How does a small protein grip a surface where a few hydrophobic side chains lie among many charged ones? The target here, a 3D domain-containing protein from Paenibacillus, presents a lysine-rich helical stretch beside strands and loops bearing aromatic and charged groups. The binder is a helical minibinder of 68 residues. Every structure and outcome described is a computed prediction, untested by experiment.

Target sequence: MKNTTITKQETQIAKLDKIKQVKHKNDTYKWERFELTAYTNNQGRSVHSKDYGRTASGKMTKAGETIATDWRVLPKGTVVYIDGVGRRVVQDKGGAIKGHRIDVYVRTEHEAEQFGRKKHVKVRVIKWGENKNRK

Starting binder: NEDKDLEDFYFYLAEQDEEVAEIFENALKKYPKKFKKALRKIKKKGGLSIDEIMQEMWDAFIKIMENQ

Folding the sequences together gives this model.
Amino acid sequence: MKNTTITKQETQIAKLDKIKQVKHKNDTYKWERFELTAYTNNQGRSVHSKDYGRTASGKMTKAGETIATDWRVLPKGTVVYIDGVGRRVVQDKGGAIKGHRIDVYVRTEHEAEQFGRKKHVKVRVIKWGENKNRK
Amino acid sequence: NEDKDLEDFYFYLAEQDEEVAEIFENALKKYPKKFKKALRKIKKKGGLSIDEIMQEMWDAFIKIMENQ
């Protein structure tokens, strides 16, 4: 026979331990500054002739999700949070997107024009892509 | 919008660990006023980056769970 109060405390302690463990891992994340632009499928990017909207990862572009990066800096599959923009997933790359630069997929040329060029934008990695601890 | 901000924190947690996100979701259902009060206090500080807001929400989450 176990005291129900003790068992409840043990369960709560386990939950707290898990939360703190994950927070500790998260505390190793660093914000870095990137230059941001926006793109659409219509801007003459390196599209496959029959696969309009297909990204370098093989996935289709999706507004609110897809970004293009330099995969040496932010590898394919990396999930980031972008200050003023939100959560995004690295699914694409481009010849001009090198270093600390991100190109954000948007649906329309109007949206891309409104987005503009943003410098020194804070970006935080939430989850690194699977093919490395950044390799 | 407080509900959207709490949803953003949920997804932020879920990308790191699904179990922690579930614990937060269940805690939010039990103590919604505590989390909303914490969020309001954090936003009142002003000038916080997104990272700073998320870290403050982490601290609030732990504190709320510790006080149960």
């Amino acid at each position: 026979m176990k005291n129900t109060t003790i068992t409840k405390q043990e369960t709560q302690i386990a939950k707290l331990d898990k939360i703190k463990q994950v927070k500790h891992k998260n505390d190793t994340y660093k914000w870095e500054r990137f230059e941001l632009t926006a793109y659409t499928n219509n801007q003459g990017r390196s599209v496959h002739s029959k696969d309009y909207g297909r990204t370098a990862s093989g996935k289709m572009t999706k507004a609110g999700e897809t970004i293009a990066t330099d995969w040496r800096v932010l590898p394919k599959g990396t999930v980031v949070y972008i200050d003023g923009v939100g959560r995004r997933v690295v699914q694409d790359k481009g010849g001009a997107i090198k270093g600390h630069r991100i190109d954000v997929y948007v649906r329309t040329e109007h949206e891309a024009e409104q987005f503009g060029r943003k410098k020194h934008v804070k970006v935080r990695v939430i989850k690194w892509g699977e093919n490395k601890n950044r390799k | 919008n407080e509900d959207k901000d709490l949803e953003d924190f949920y997804f932020y947690l879920a990308e790191q660990d699904e179990e922690v996100a579930e614990i937060f979701e269940n805690a939010l259902k039990k103590y919604p006023k505590k989390f909303k009060k914490a969020l309001r206090k954090i936003k009142k500080k002003g000038g916080l980056s997104i990272d700073e807001i998320m870290q403050e929400m982490w601290d609030a989450f732990i504190k709320i769970m510790e006080n149960q």

Initially, the binder's fourth helix lays Trp58, Phe61, Ile62 and Met65 around the target's Ile19, while its second helix meets target Lys15, Lys18, Ile19 and Val22. Its first helix reaches target Asn26, Arg87 and Arg124. Each round mutates the incumbent, the best design so far.

Round 1 changes Glu15 to Val and Phe61 to Asn, after which the binder is predicted to bind more weakly. Glu15, in the first helix, had formed a salt bridge with target Arg87, and Phe61 had rested on target Ile19. The variant cannot be placed reliably, and this round alone cannot separate the two losses.

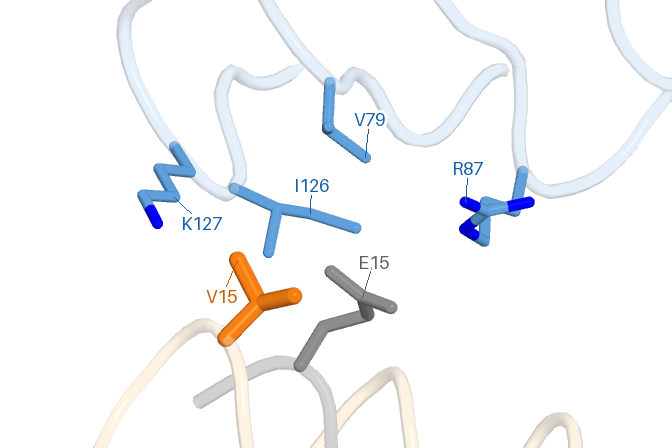
Glu15 to Val near target Arg87 and Ile126, with the old side chain gray, the new one orange and target residues blue. Here and below, any dashes link polar atoms that lie close in one sampled model; the description keeps to bonds found in a majority of the models.

Round 2, Glu15 to Asp with Phe61 to Val, likely has little effect on binding, according to the model. The shorter acid still pairs with target Arg87 and also touches target Ile126. Valine only grazes target Ile19 but keeps that spot nonpolar. The starting design remains the incumbent.

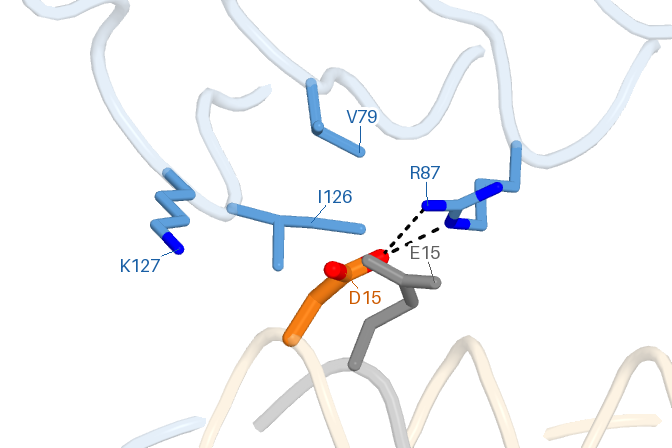
Glu15 to Asp, with target Val79, Arg87, Ile126 and Lys127.

With Glu15 to Leu, Gln16 to Met and Asp17 to Phe in round 3, the modelled association seems to deteriorate. The original residues had met target Arg87, Asn26 and Lys18, respectively. Removing two salt bridges at once may be costly, but no dependable arrangement emerges to confirm this.

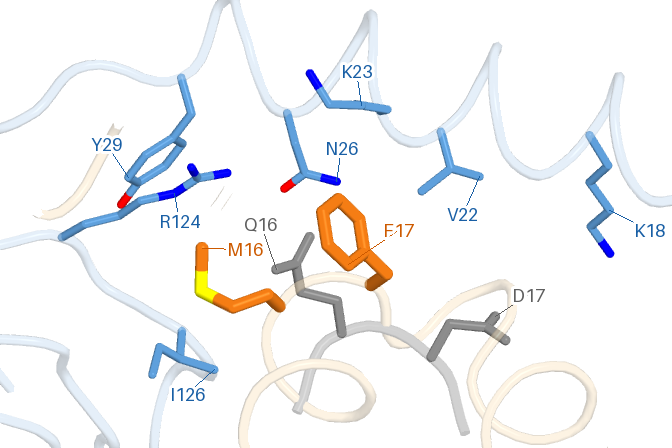
Asp17 to Phe and Gln16 to Met, near target Lys18, Val22 and Asn26.

Following Gln16 to Gly and Glu66 to Met in round 4, binding is expected to weaken. Glycine removes the side chain that lay against target Asn26 and may loosen the first helix, while methionine cannot reproduce Glu66's salt bridge to target Lys20. The variant's placement is uncertain, so both explanations are tentative.

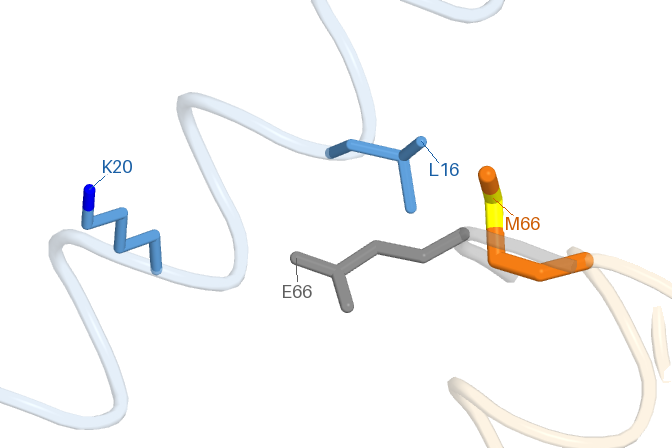
Glu66 to Met, beside target Leu16 and Lys20.

In round 5, the model suggests that Glu19 to Tyr leaves binding about the same. Either side chain at this second-helix position leans on target Lys18, so the ring apparently adds little. The mutation is not kept.

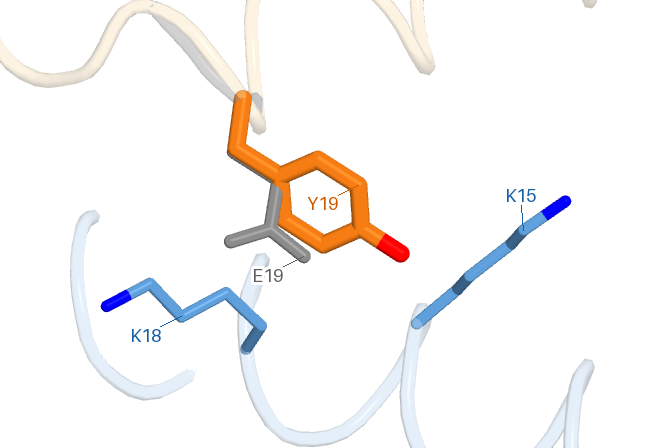
Glu19 to Tyr near target Lys15 and Lys18, with the old binder superimposed on the new pose.

Round 6 brings Asp17 to Trp, Val20 to Ala and Ile62 to Val, and the computed association seems to worsen. Asp17 and Val20 had contacted target Lys18 and Val22, while Ile62 had covered target Ile19, Lys20 and Lys23. Losing a charge and trimming two hydrophobic side chains could each hurt, though the new contacts are unresolved.

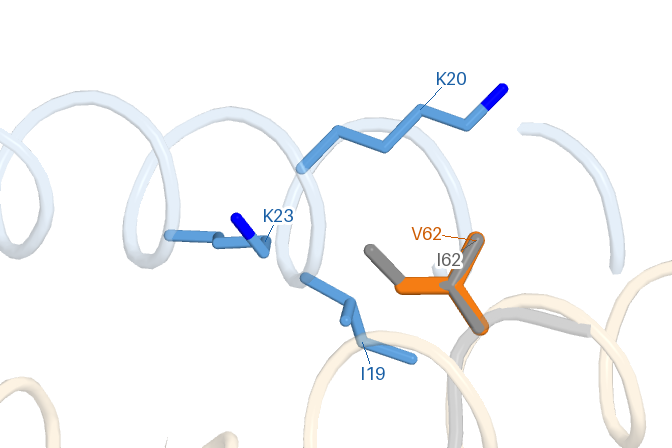
Ile62 to Val near target Ile19, Lys20 and Lys23, with the variant overlaid on the earlier pose.

After Phe61 to Arg in round 7, the binder is predicted to hold more weakly. No trustworthy complex results. Since valine was tolerated here in round 2, the trouble is probably less the missing ring than a positive charge introduced beside target Ile19, on a helix already rich in lysine.

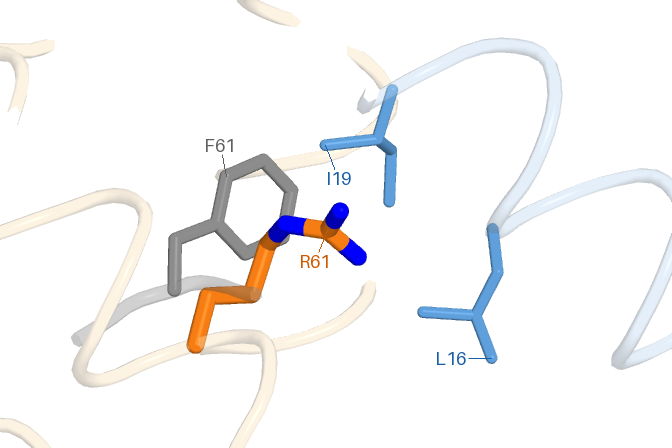
Phe61 to Arg, overlaid on the earlier pose beside target Leu16 and Ile19.

Round 8 pairs Asp8 to Pro with Glu15 to Lys, which the model says likely diminishes binding. Asp8 had no consistent partner, but proline can disrupt its helix, and Lys15 could repel target Arg87, the glutamate's former partner. Without a settled binding geometry, either remains plausible.

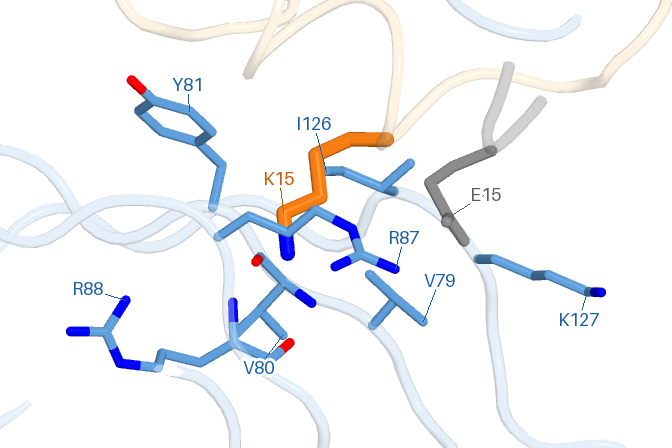
Glu15 to Lys, overlaid on the earlier pose near target Tyr81, Arg87 and Ile126.

With Glu15 to Gln, Asp51 to Leu and Met54 to Phe in round 9, the predicted association seems to hold. Gln15 still touches target Arg87, without the salt bridge. In the fourth helix, Leu51 trades aspartate's bonds to target Trp31 and Arg124 for contact with target Tyr81, which Phe54 also brushes. Binder Trp58 leaves target Ile19. Gains and losses may cancel, and nothing is carried forward.

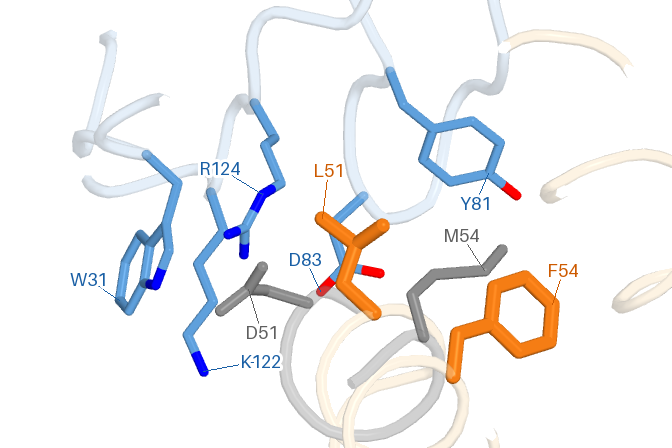
Asp51 to Leu and Met54 to Phe, near target Trp31, Tyr81 and Arg124.

Following Glu15 to Val alone in round 10, the binder is expected to bind about as strongly as before. Valine exchanges the bridge to target Arg87 for nonpolar contact with target Ile126. This points to Asn61 as the likely liability in round 1, consistent with that position preferring a hydrophobic residue. The starting design is still the incumbent.

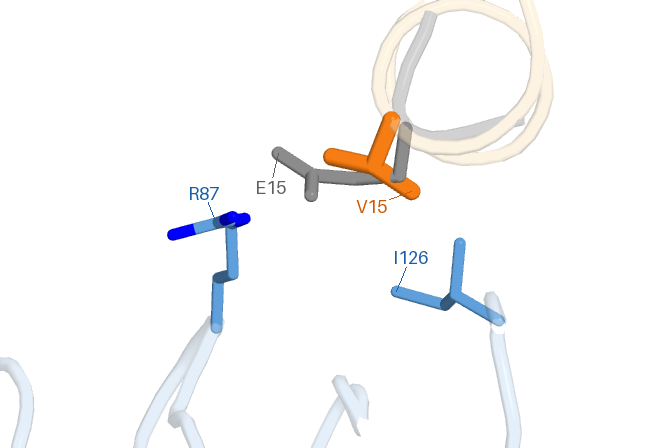
Glu15 to Val near target Arg87 and Ile126, with the old binder superimposed on the new pose.

Round 11 changes Asp51 to Ser, which by the model's account likely enhances binding. Aspartate had hydrogen-bonded to target Trp31 and paired with target Arg124. Serine instead hydrogen-bonds to target Asp83 and sits against target Lys122. A small neutral hydroxyl can approach a carboxylate that would repel another acid, which may outweigh the lost salt bridge. This variant becomes the incumbent.

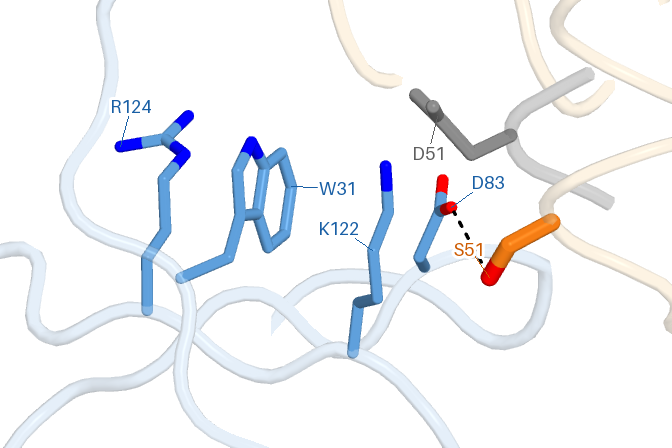
Asp51 to Ser, among target Trp31, Asp83, Lys122 and Arg124.

With Gln16 to Ile, Gln55 to Lys and Trp58 to Ile in round 12, the modelled association seems to improve. Gln16 had only skimmed the surface in the incumbent, whereas Ile16 nestles against target Val22, Lys25, Asn26 and Tyr29. Position 55 stays peripheral, and position 58 keeps target Lys23 while exchanging target Val22 for Asn26. Binder Asp17 loses its bridge to target Lys18. Fuller packing at position 16 is an attractive explanation, but no mutation is isolated. All three are kept.

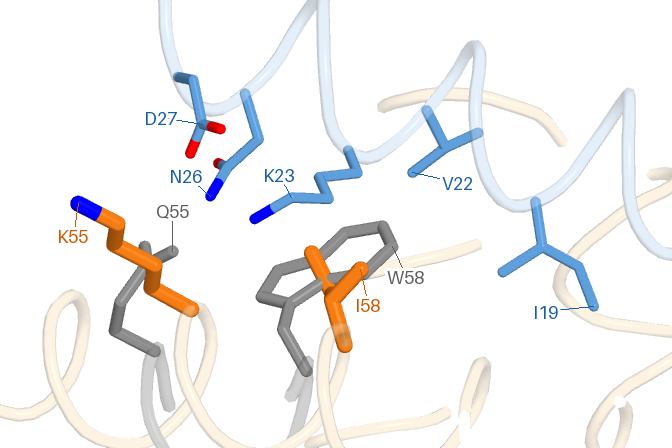
Trp58 to Ile and Gln55 to Lys, near target Val22, Lys23, Asn26 and Asp27.

After Tyr12 to Trp and Ile50 to Asp in round 13, the binder is predicted to bind more strongly. Trp12 preserves tyrosine's hydrogen bond to target Asn26 and its contact with target Tyr81. Ile50 had scarcely reached the target's loop, whereas Asp50 makes a backbone hydrogen bond to Asp83 there. Binder Ser49 also gains a bond to that aspartate, Ser51 bonds to target Lys122, and Glu15 pairs with target Arg124. This richer polar network may explain the gain, and both mutations enter the incumbent.

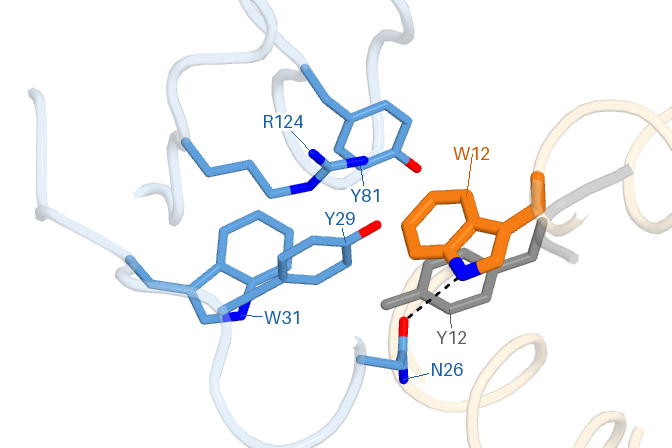
Tyr12 to Trp, near target Asn26, Trp31, Tyr81 and Arg124.

Round 14 combines Ile23 to Tyr, Asp50 to Glu and Met57 to Leu, and the model indicates that binding likely falls sharply. Tyr23 keeps target Lys15 and adds target Lys18, while position 57 still makes no lasting contact. The longer Glu50 bonds to the backbone of target Gly84 but brings its charge close to target Asp83. Repulsion is a reasonable suspect, although Trp12 and Glu15 also lose their bonds to target Asn26 and Arg124. The incumbent stands.

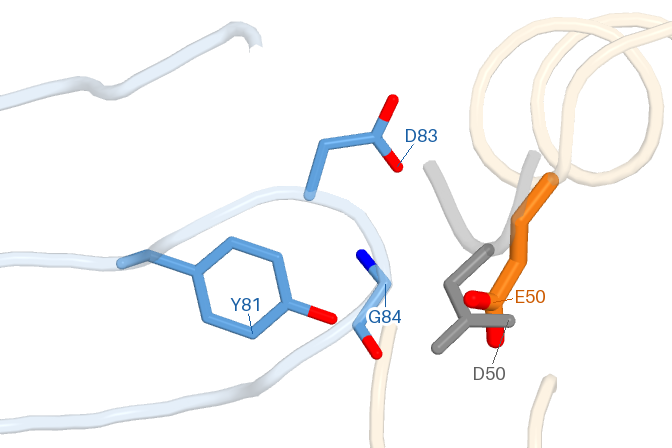
Asp50 to Glu, beside target Tyr81, Asp83 and Gly84.

With Glu15 to Leu and Val20 to Ile in round 15, the computed association seems to deteriorate greatly. Ile20 touches target Lys18, Ile19 and Val22, just as valine did. Leu15 lies along target Arg124, Val125 and Ile126 but forfeits the salt bridge, and Ser51 loses its bond to target Lys122. Glu15 was dispensable in round 10, so either it matters more with its new partner, or the extra bulk at position 20 contributes.

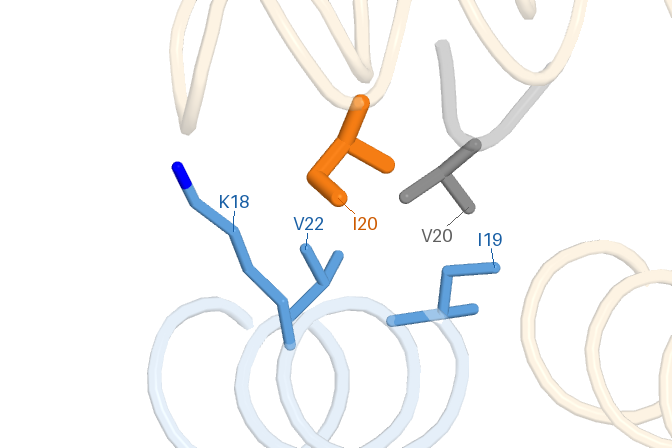
Val20 to Ile, against target Lys18, Ile19 and Val22.

Following Val20 to Trp and Ser51 to His in round 16, binding is expected to be far weaker. Val20 had fitted against the target's helix, and Ser51 had linked target Asp83 and Lys122. Both replacements are much larger, which suggests crowding, but the variant finds no convincing position from which to judge.

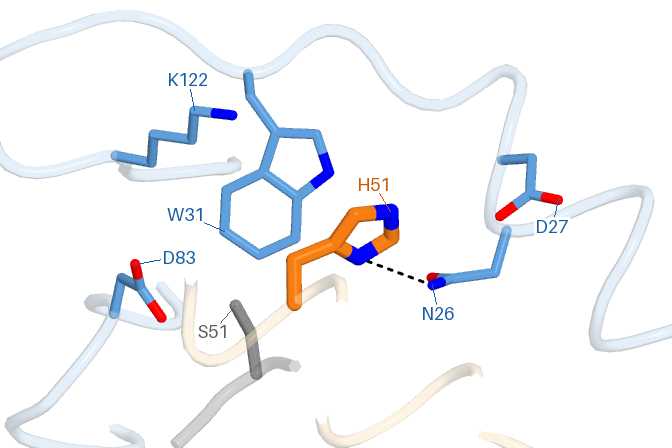
Ser51 to His, near target Trp31, Asp83 and Lys122.

Round 17 introduces Glu15 to Asp, Ile16 to Leu and Ile23 to Lys, which in the model likely diminishes binding. Asp15 pairs with target Arg87 instead of Arg124. Leu16 keeps isoleucine's neighbours and adds a backbone hydrogen bond to target Lys25. The binder's new Lys23 still touches target Lys15, bringing like charges together. That or the switched salt bridge could be responsible, but the contacts do not settle it.

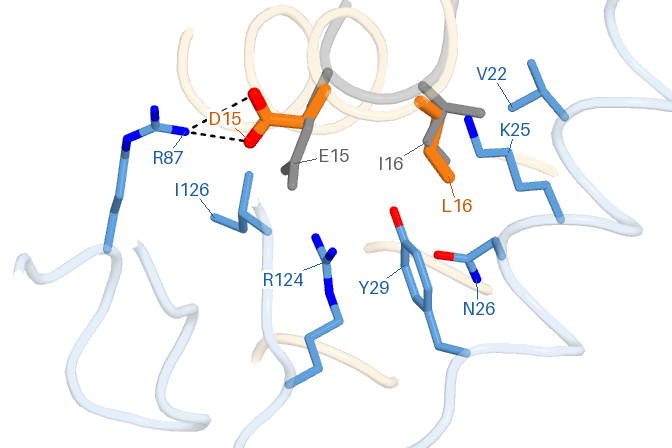
Ile16 to Leu and Glu15 to Asp, near target Lys25, Asn26, Arg87 and Arg124.

The best design overall is the incumbent from round 13, predicted to bind far better than the start and with a confidently modelled interface. It carries Tyr12 to Trp, Gln16 to Ile, Ile50 to Asp, Asp51 to Ser, Gln55 to Lys and Trp58 to Ile.

Final binder: NEDKDLEDFYFWLAEIDEEVAEIFENALKKYPKKFKKALRKIKKKGGLSDSEIMKEMIDAFIKIMENQ

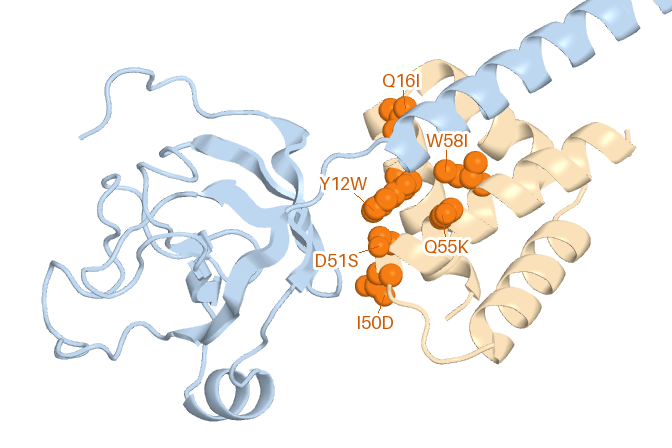
The whole final complex, with the target pale blue, the binder pale orange and side chains that differ from the start as orange spheres.

Along the target's helix, the predictions favor hydrophobic binder side chains: Ile16, Val20 and Ile23 from the first two helices, and Ile58, Phe61, Ile62 and Met65 from the fourth. Around them, binder Glu19, Asp59 and Glu66 pair with target Lys18, Lys23 and Lys20, respectively. Binder position 12 suits an aromatic residue that can hydrogen-bond to target Asn26, and in the final setting position 15 suits an acid long enough to reach target Arg124.

At the target's Asp83 loop, the predictions favor short polar residues at binder positions 49 to 51, with Ser51 the only gain traced to a single mutation. They argue against a polar or positively charged residue at binder position 61. Less certainly, because these mutations came in combinations, they also discourage extra bulk at 20 or 51, a longer acid at 50, lysine at 15 or 23, and proline or glycine within the first helix.